# Reading a minibinder's interface with a MarR-family regulator

A proline sits in a loop at the middle of this binding site, offering a binder both a nonpolar ring and a backbone oxygen. To one side lies a helix with exposed leucines, and to the other a helical surface rich in arginine. The target is a DNA-binding transcriptional regulator of the MarR family from Actinomycetes, and the design is a 91-residue minibinder that meets it mainly through helices 2 and 3.

Target sequence: MADKTPEGTPAAAPAGPSAPATLTAAPGYQVRRLYQAYLAGWLRTVGPTLTGPQFAVLTTVGVSPGCDQSSLASAVALDTSTMADLARRLEDRGLLERRTAAADGRRKLLFLTAEGERTLREADGRARELNERLLAPYEPADRERLLRELTALADDWERLSTGI

Starting binder sequence: GELERQLRRLARELLEALAETRRHREEAARQGETPASRRQEKRDRRRVMELYDQVAAVFAEFQKTGDPAIIEAMDRFFLAVQLEMHELPLE

The two are predicted to dock like this:
Amino acid sequence: MADKTPEGTPAAAPAGPSAPATLTAAPGYQVRRLYQAYLAGWLRTVGPTLTGPQFAVLTTVGVSPGCDQSSLASAVALDTSTMADLARRLEDRGLLERRTAAADGRRKLLFLTAEGERTLREADGRARELNERLLAPYEPADRERLLRELTALADDWERLSTGI
Amino acid sequence: GELERQLRRLARELLEALAETRRHREEAARQGETPASRRQEKRDRRRVMELYDQVAAVFAEFQKTGDPAIIEAMDRFFLAVQLEMHELPLE
């Protein structure tokens, strides 16, 4: 019996040239591949309505209710204007609430709304599912080592780009 | 249906906003960055992000009952859009 056409399965990747060794040995090439694959997984598992930066903001506010907007920008590595725009948009969606500090009318303090808490809880659960799937080939100790190495690499590259 | 038409309309608007953003970046690259071109970049980013949220919101409703083929196409659409929206290093 001839092979059945796989139905409901993604089509096989088109045949094409493999990336040359000089490219695959470049760290930037592999970083781009990893990011693109992670983002595709995020979109399928968590969905498009909450981007990584939005998830990071909601997560941080959930852990630190009442944190000010400027401190949050530093914590999630966003510039001040990008953070202000992102916070406004999350507030417009009913996920975040900004309150003016009683002692300083210019400081904005951030809180999750009830809908923000529900949205974060659902997204966190889906994000954990994604992470488990991505790390499934690794034993727990290997996962921990991998994450330490990725963290150290990011720290090192951030230091180098600041010195450049 | 109405959700599908709305989804297609908003997705087209987002693609148009991305194209306009590319044109502005190309002009700034040719002429050099100025305070005006930086303000334009901020406006472009805001408009793209606002449209993105609208497309994503309509899609969340559409995927409850919508055509699976369109859902799959939208997954690829969101991937392409997010890769362009300043979240991925250029080559």

All structures and mutation effects described here come from computational prediction, with nothing measured in the laboratory. Each variant carries one mutation and is compared with the parent sequence, meaning the best design up to that point.

## 1. L79A

Binder L79, on helix 3, nestles against target L39, A40 and L43. Predicted affinity following L79A turns out lower. The variant cannot be placed reliably on the target, so its contacts are unknown, but alanine is probably too short to cover this nonpolar patch. Leucine stays.

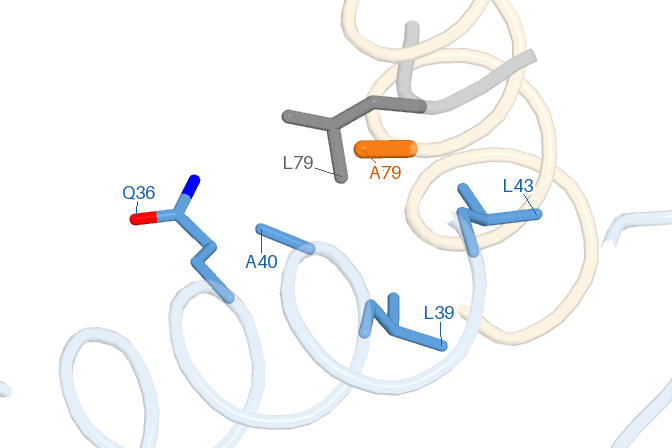
Binder mutation L79A near target Q36, L39, A40 and L43, with the old side chain gray, the new one orange and target residues blue. In every panel, a dashed line is a polar contact in that particular model; the discussion ignores those that don't recur across predictions.

## 2. F78V

The neighboring binder residue, F78, lies against target L43 and the loop proline, P48. Variant F78V behaves as a compromised binder in the prediction. No dependable binding geometry emerges. A phenyl ring can span the gap between the target's helix and loop, which valine likely cannot do, and the parent sequence is kept.

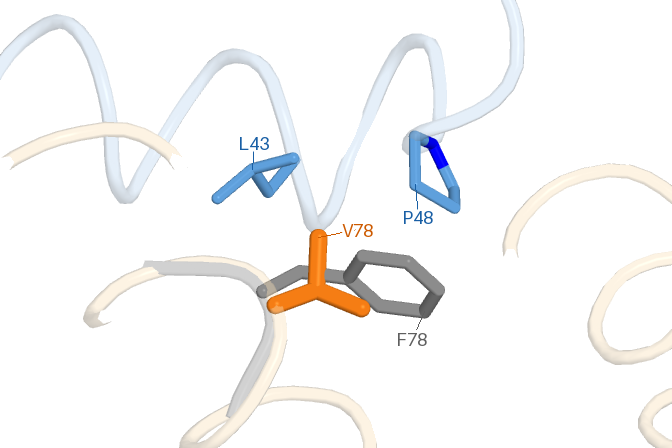
F78V laid onto the earlier design's pose, beside target L43 and P48.

## 3. E50D

On binder helix 2, E50 forms a salt bridge with target R88. When E50D is modeled, the stability of the complex is essentially unaffected. Aspartate makes the same salt bridge, suggesting that the long, flexible arginine can accommodate an acid shorter by one methylene. With no clear gain, the mutation is not carried forward.

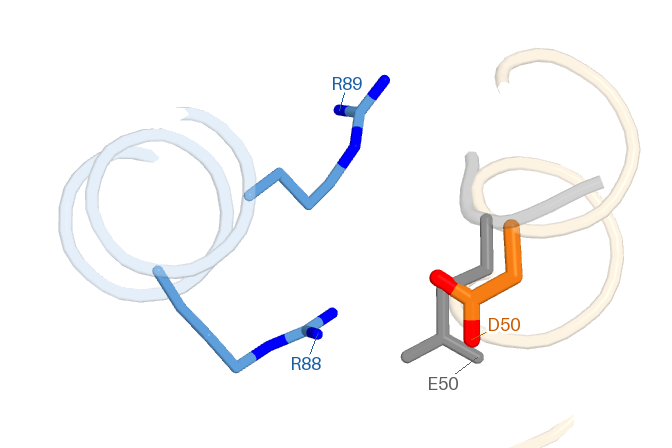
E50D with target R88 and R89.

## 4. Y52Q

Binder Y52, on helix 2, hydrogen-bonds to the backbone of target P48 and rests against target T51. Assessed against the target, Y52Q shows a large loss in predicted affinity. Its position on the target becomes uncertain. Glutamine can also donate a hydrogen bond, so the likely explanation is that this loop needs tyrosine's reach and rigid, flat surface as well. Tyrosine is retained.

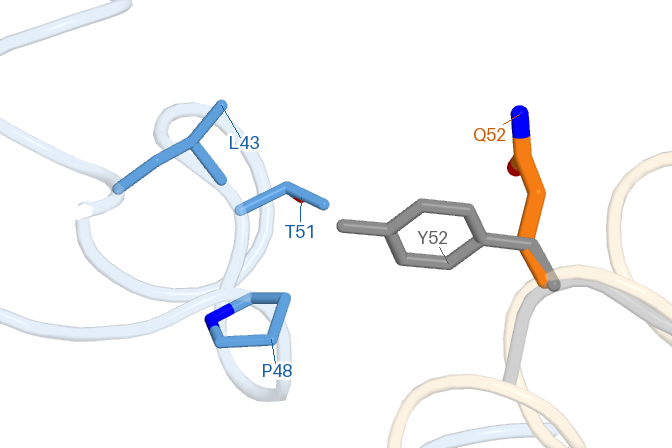
Y52Q superimposed on the earlier design's pose, with target L43, P48 and T51.

## 5. L79V

This mutation returns to binder L79 and its contacts with target L39, A40 and L43. With L79V in place, predicted binding falls, and the model settles on no trustworthy arrangement. Valine is hydrophobic, but it is shorter than leucine and less comfortable in a helix. Since helix-friendly alanine also loses ground, insufficient reach is the simplest explanation for both variants. L79 remains.

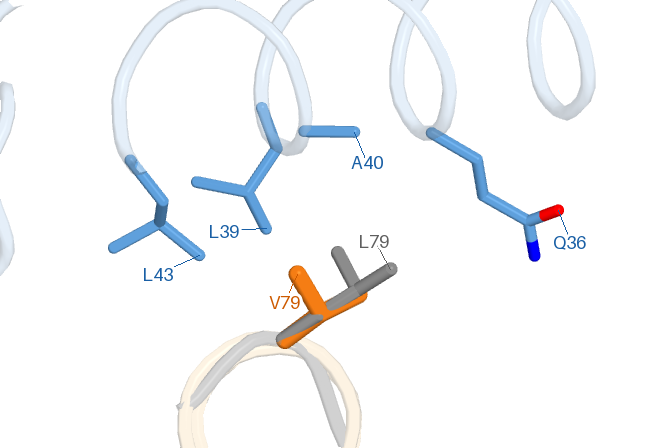
L79V laid onto the earlier design's pose, near target Q36, L39, A40 and L43.

## 6. R45Q

Binder R45, on helix 2, only grazes target T82. Computed affinity after R45Q comes out about the same. Glutamine makes no consistent contact with the target, and giving up so marginal an interaction appears to cost little in this parent sequence. Arginine stays in place.

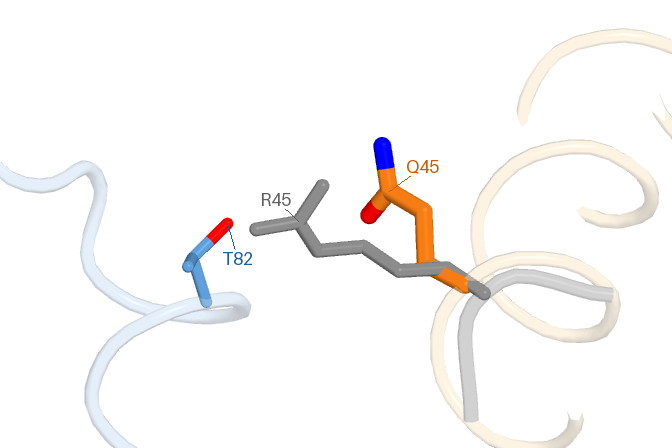
R45Q beside target T82.

## 7. A60L

Farther along helix 2, binder A60 just brushes target T49. Variant A60L is predicted to be a severely compromised binder, and it is dropped. There is no reliable complex to inspect, but one plausible reading is that leucine crowds the target loop or the binder's own helices. A light contact does not necessarily mean there is room to fill.

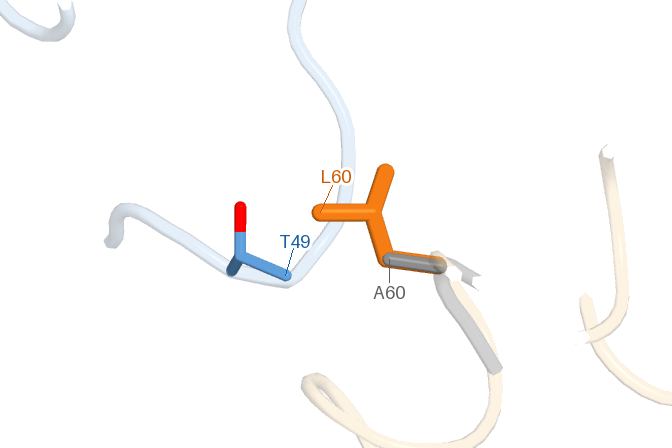
A60L superimposed on the earlier design's pose, next to target T49.

## 8. P89G

Binder P89 lies in the loop at the C-terminus and has no persistent contact with the target. When P89G is modeled, the complex is greatly stabilized. Glycine has no persistent contact either, and the salt bridge from binder R46 to target D85 disappears, so the contacts do not explain the gain.

Proline restricts the backbone, whereas glycine allows it many conformations, so the tail may now settle more favorably. The P89G variant becomes the parent sequence.

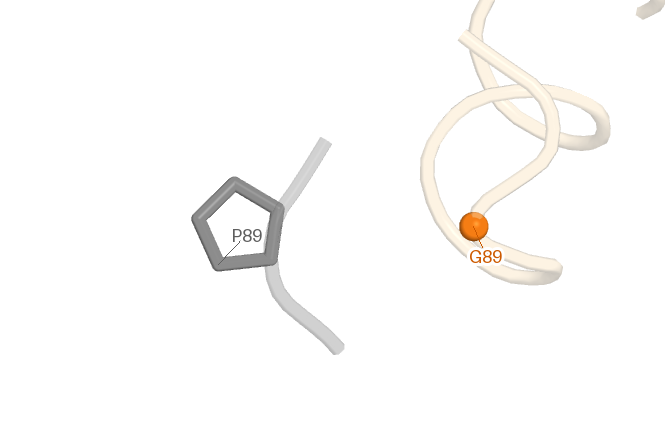
P89G with the old binder laid onto the new pose and no target residue close enough to be drawn.

## 9. M49G

Binder M49, on helix 2, leans against target R89. Evaluated against the target, M49G shows a gain in predicted affinity. The backbone of G49 now hydrogen-bonds to that arginine, while a salt bridge between binder E91 and target R89 is lost.

Glycine usually destabilizes a helix, but here removing the side chain may let the arginine approach a backbone oxygen, a better partner for its charged tip than methionine. M49G joins P89G in the parent sequence.

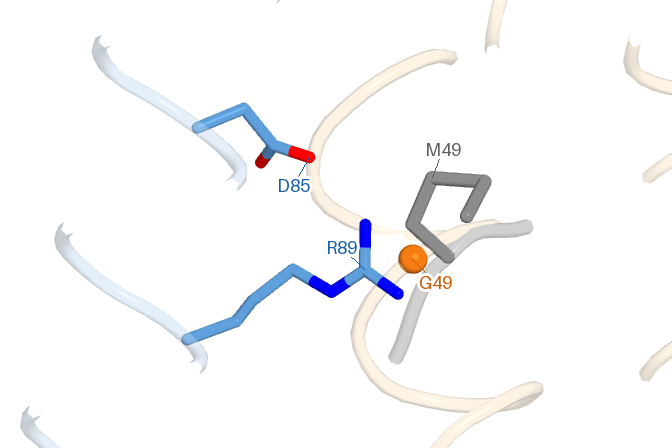
M49G with target D85 and R89.

## 10. E91Q

The binder's terminal residue, E91, hydrogen-bonds to target T51 and lies against target T51 and P53. With E91Q in place, modeled binding stays about level. Glutamine keeps the contact with target P53, leaves T51 and touches target T82. The exchange appears roughly even, suggesting that a charged side chain is dispensable here. The parent sequence keeps E91.

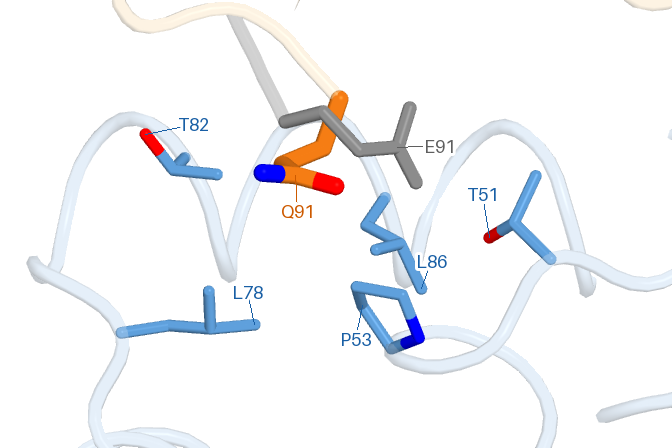
E91Q among target T51, P53, L78, T82 and L86.

## 11. Q82I

Binder Q82, on helix 3, touches target L39. Predicted affinity following Q82I turns out essentially unchanged. Isoleucine contacts target L39 and L43, binder A56 gains contact with target P48, and binder D75 forms a salt bridge with target R44. However, binder L79 loses its contact with target L43. The added hydrophobic group may mostly redistribute packing on an already covered patch, and the mutation is not adopted.

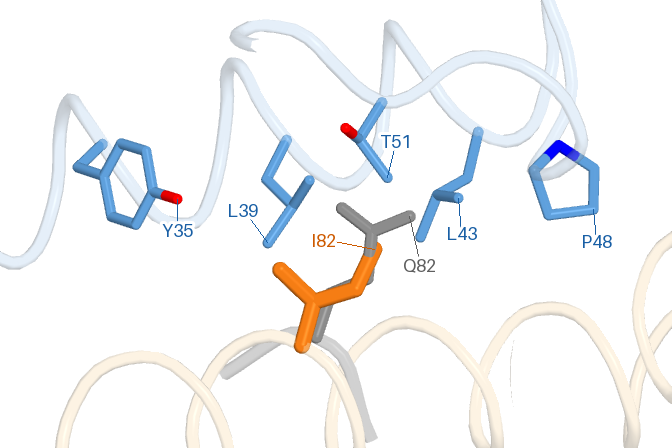
Q82I with target Y35, L39, L43, P48 and T51.

## 12. D53Q

Binder D53, one helical turn from G49, forms a salt bridge with target R89. Variant D53Q behaves as a much weaker binder in the model. Glutamine instead lies against target R93 and hydrogen-bonds to it. Binder A56 gains contact with target P48, but the hydrogen bond from binder G49 to target R89 is gone.

Aspartate probably both balances the arginine's charge and holds it near the binder's backbone. The new contacts apparently cannot replace that arrangement, so D53 stays.

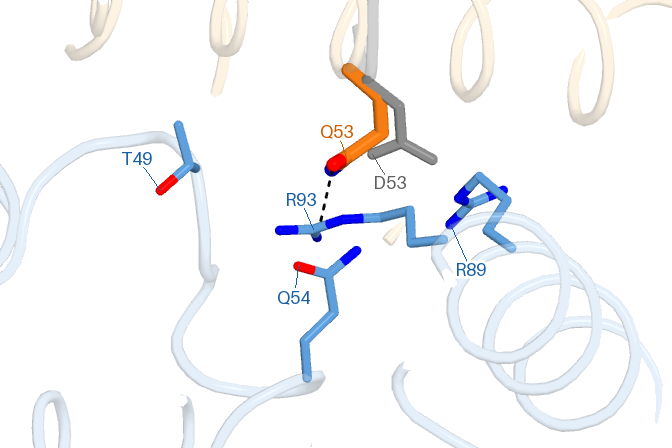
D53Q with target T49, Q54, R89 and R93.

## 13. D75Y

In the parent sequence, binder D75 on helix 3 makes no lasting contact with the target. With D75Y in place, predicted binding rises. Tyrosine lies against target L43 and R44, binder E72 gains a salt bridge with target R44, and binder A56 contacts target P48.

An aromatic ring suits both leucine and the long side chain of arginine, so it likely extends the packed surface of helix 3. The A56 contact is a less persuasive cause, because it also appears with Q82I and D53Q. D75Y is carried forward.

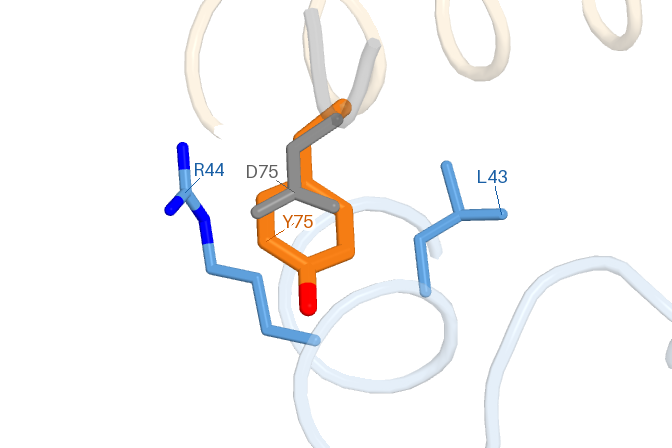
D75Y beside target L43 and R44.

## 14. G49Q

Binder G49 meets target R89 through a backbone hydrogen bond. When G49Q is modeled, the complex is destabilized. Glutamine rests against the arginine, as methionine does in the starting design, and the hydrogen bond is lost. Binder R45 gains a salt bridge with target D85 but leaves target S81, while binder E91 loses its hydrogen bond and packing with target T51.

Both methionine and glutamine fare worse than glycine, which suggests that bulk is the obstacle regardless of polarity. Glycine is kept.

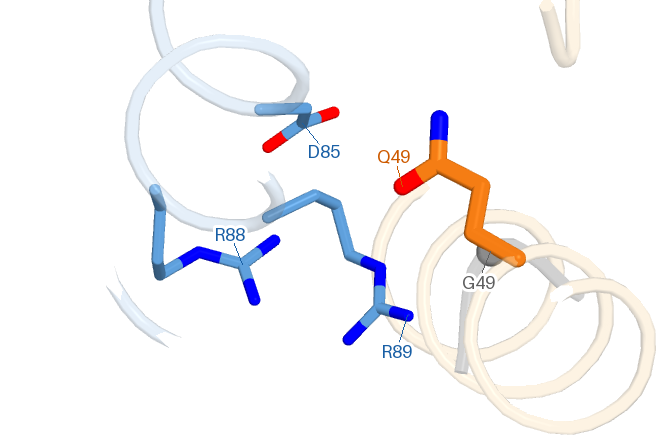
G49Q with target D85, R88 and R89.

## 15. E72D

Binder E72, on helix 3, now forms a salt bridge with target R44. Set against the target, E72D shows no appreciable change in predicted affinity. Aspartate preserves the bridge, and binder R45 picks up packing against target T82. As at binder position 50, an arginine partner seems to tolerate either acid. The parent sequence is unchanged.

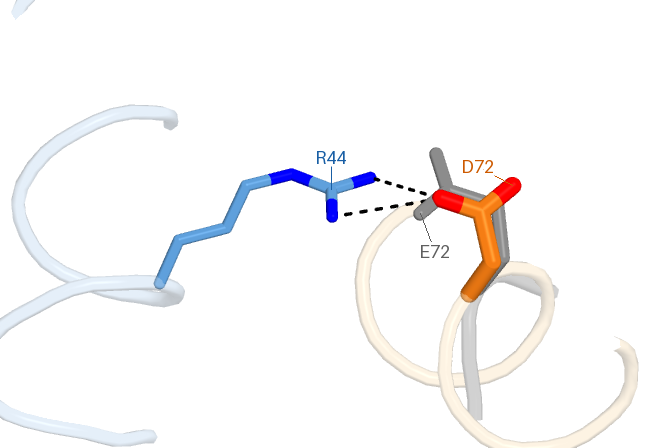
E72D beside target R44.

## The best design and what the target favors

The best design is M49G/D75Y/P89G. It is predicted to bind far better than the starting design, and its interface is modeled with confidence.

Final binder sequence: GELERQLRRLARELLEALAETRRHREEAARQGETPASRRQEKRDRRRVGELYDQVAAVFAEFQKTGDPAIIEAMYRFFLAVQLEMHELGLE

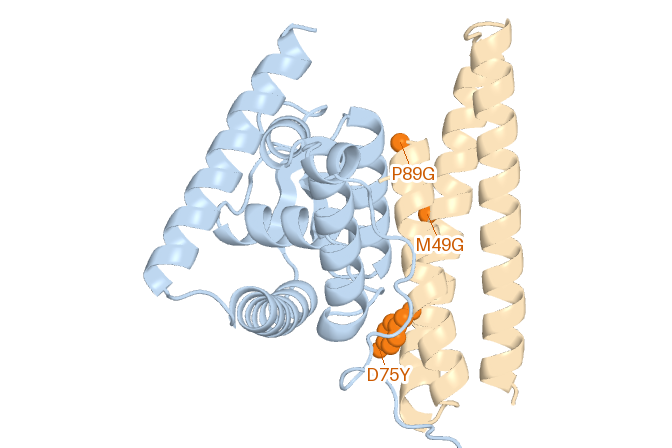
The whole final complex, with the target pale blue, the binder pale orange and the side chains that differ from the start shown as orange spheres.

Against target L39, A40, L43 and P48, the predictions favor large hydrophobic side chains on binder helix 3. F78 and L79 outperform the smaller replacements tried, and Y75 extends this surface to target R44. Binder L83 also packs here, though no variant tests it. At the target loop, the predictions favor tyrosine at binder position 52 and a small residue at 60.

On the arginine-rich side, they favor binder D53 and G49, which engage target R89 through charge and backbone, respectively. Either acid serves at binder positions 50 and 72, and positions 45, 82 and 91 tolerate the mutations tried. In the binder's tail, glycine is strongly preferred to proline at 89, for reasons the contacts leave open.

The changes to avoid in the binder, according to these predictions, are shrinking F78 or L79, trading the ring of Y52 for an amide, removing the charge of D53, and adding bulk at position 49 or 60.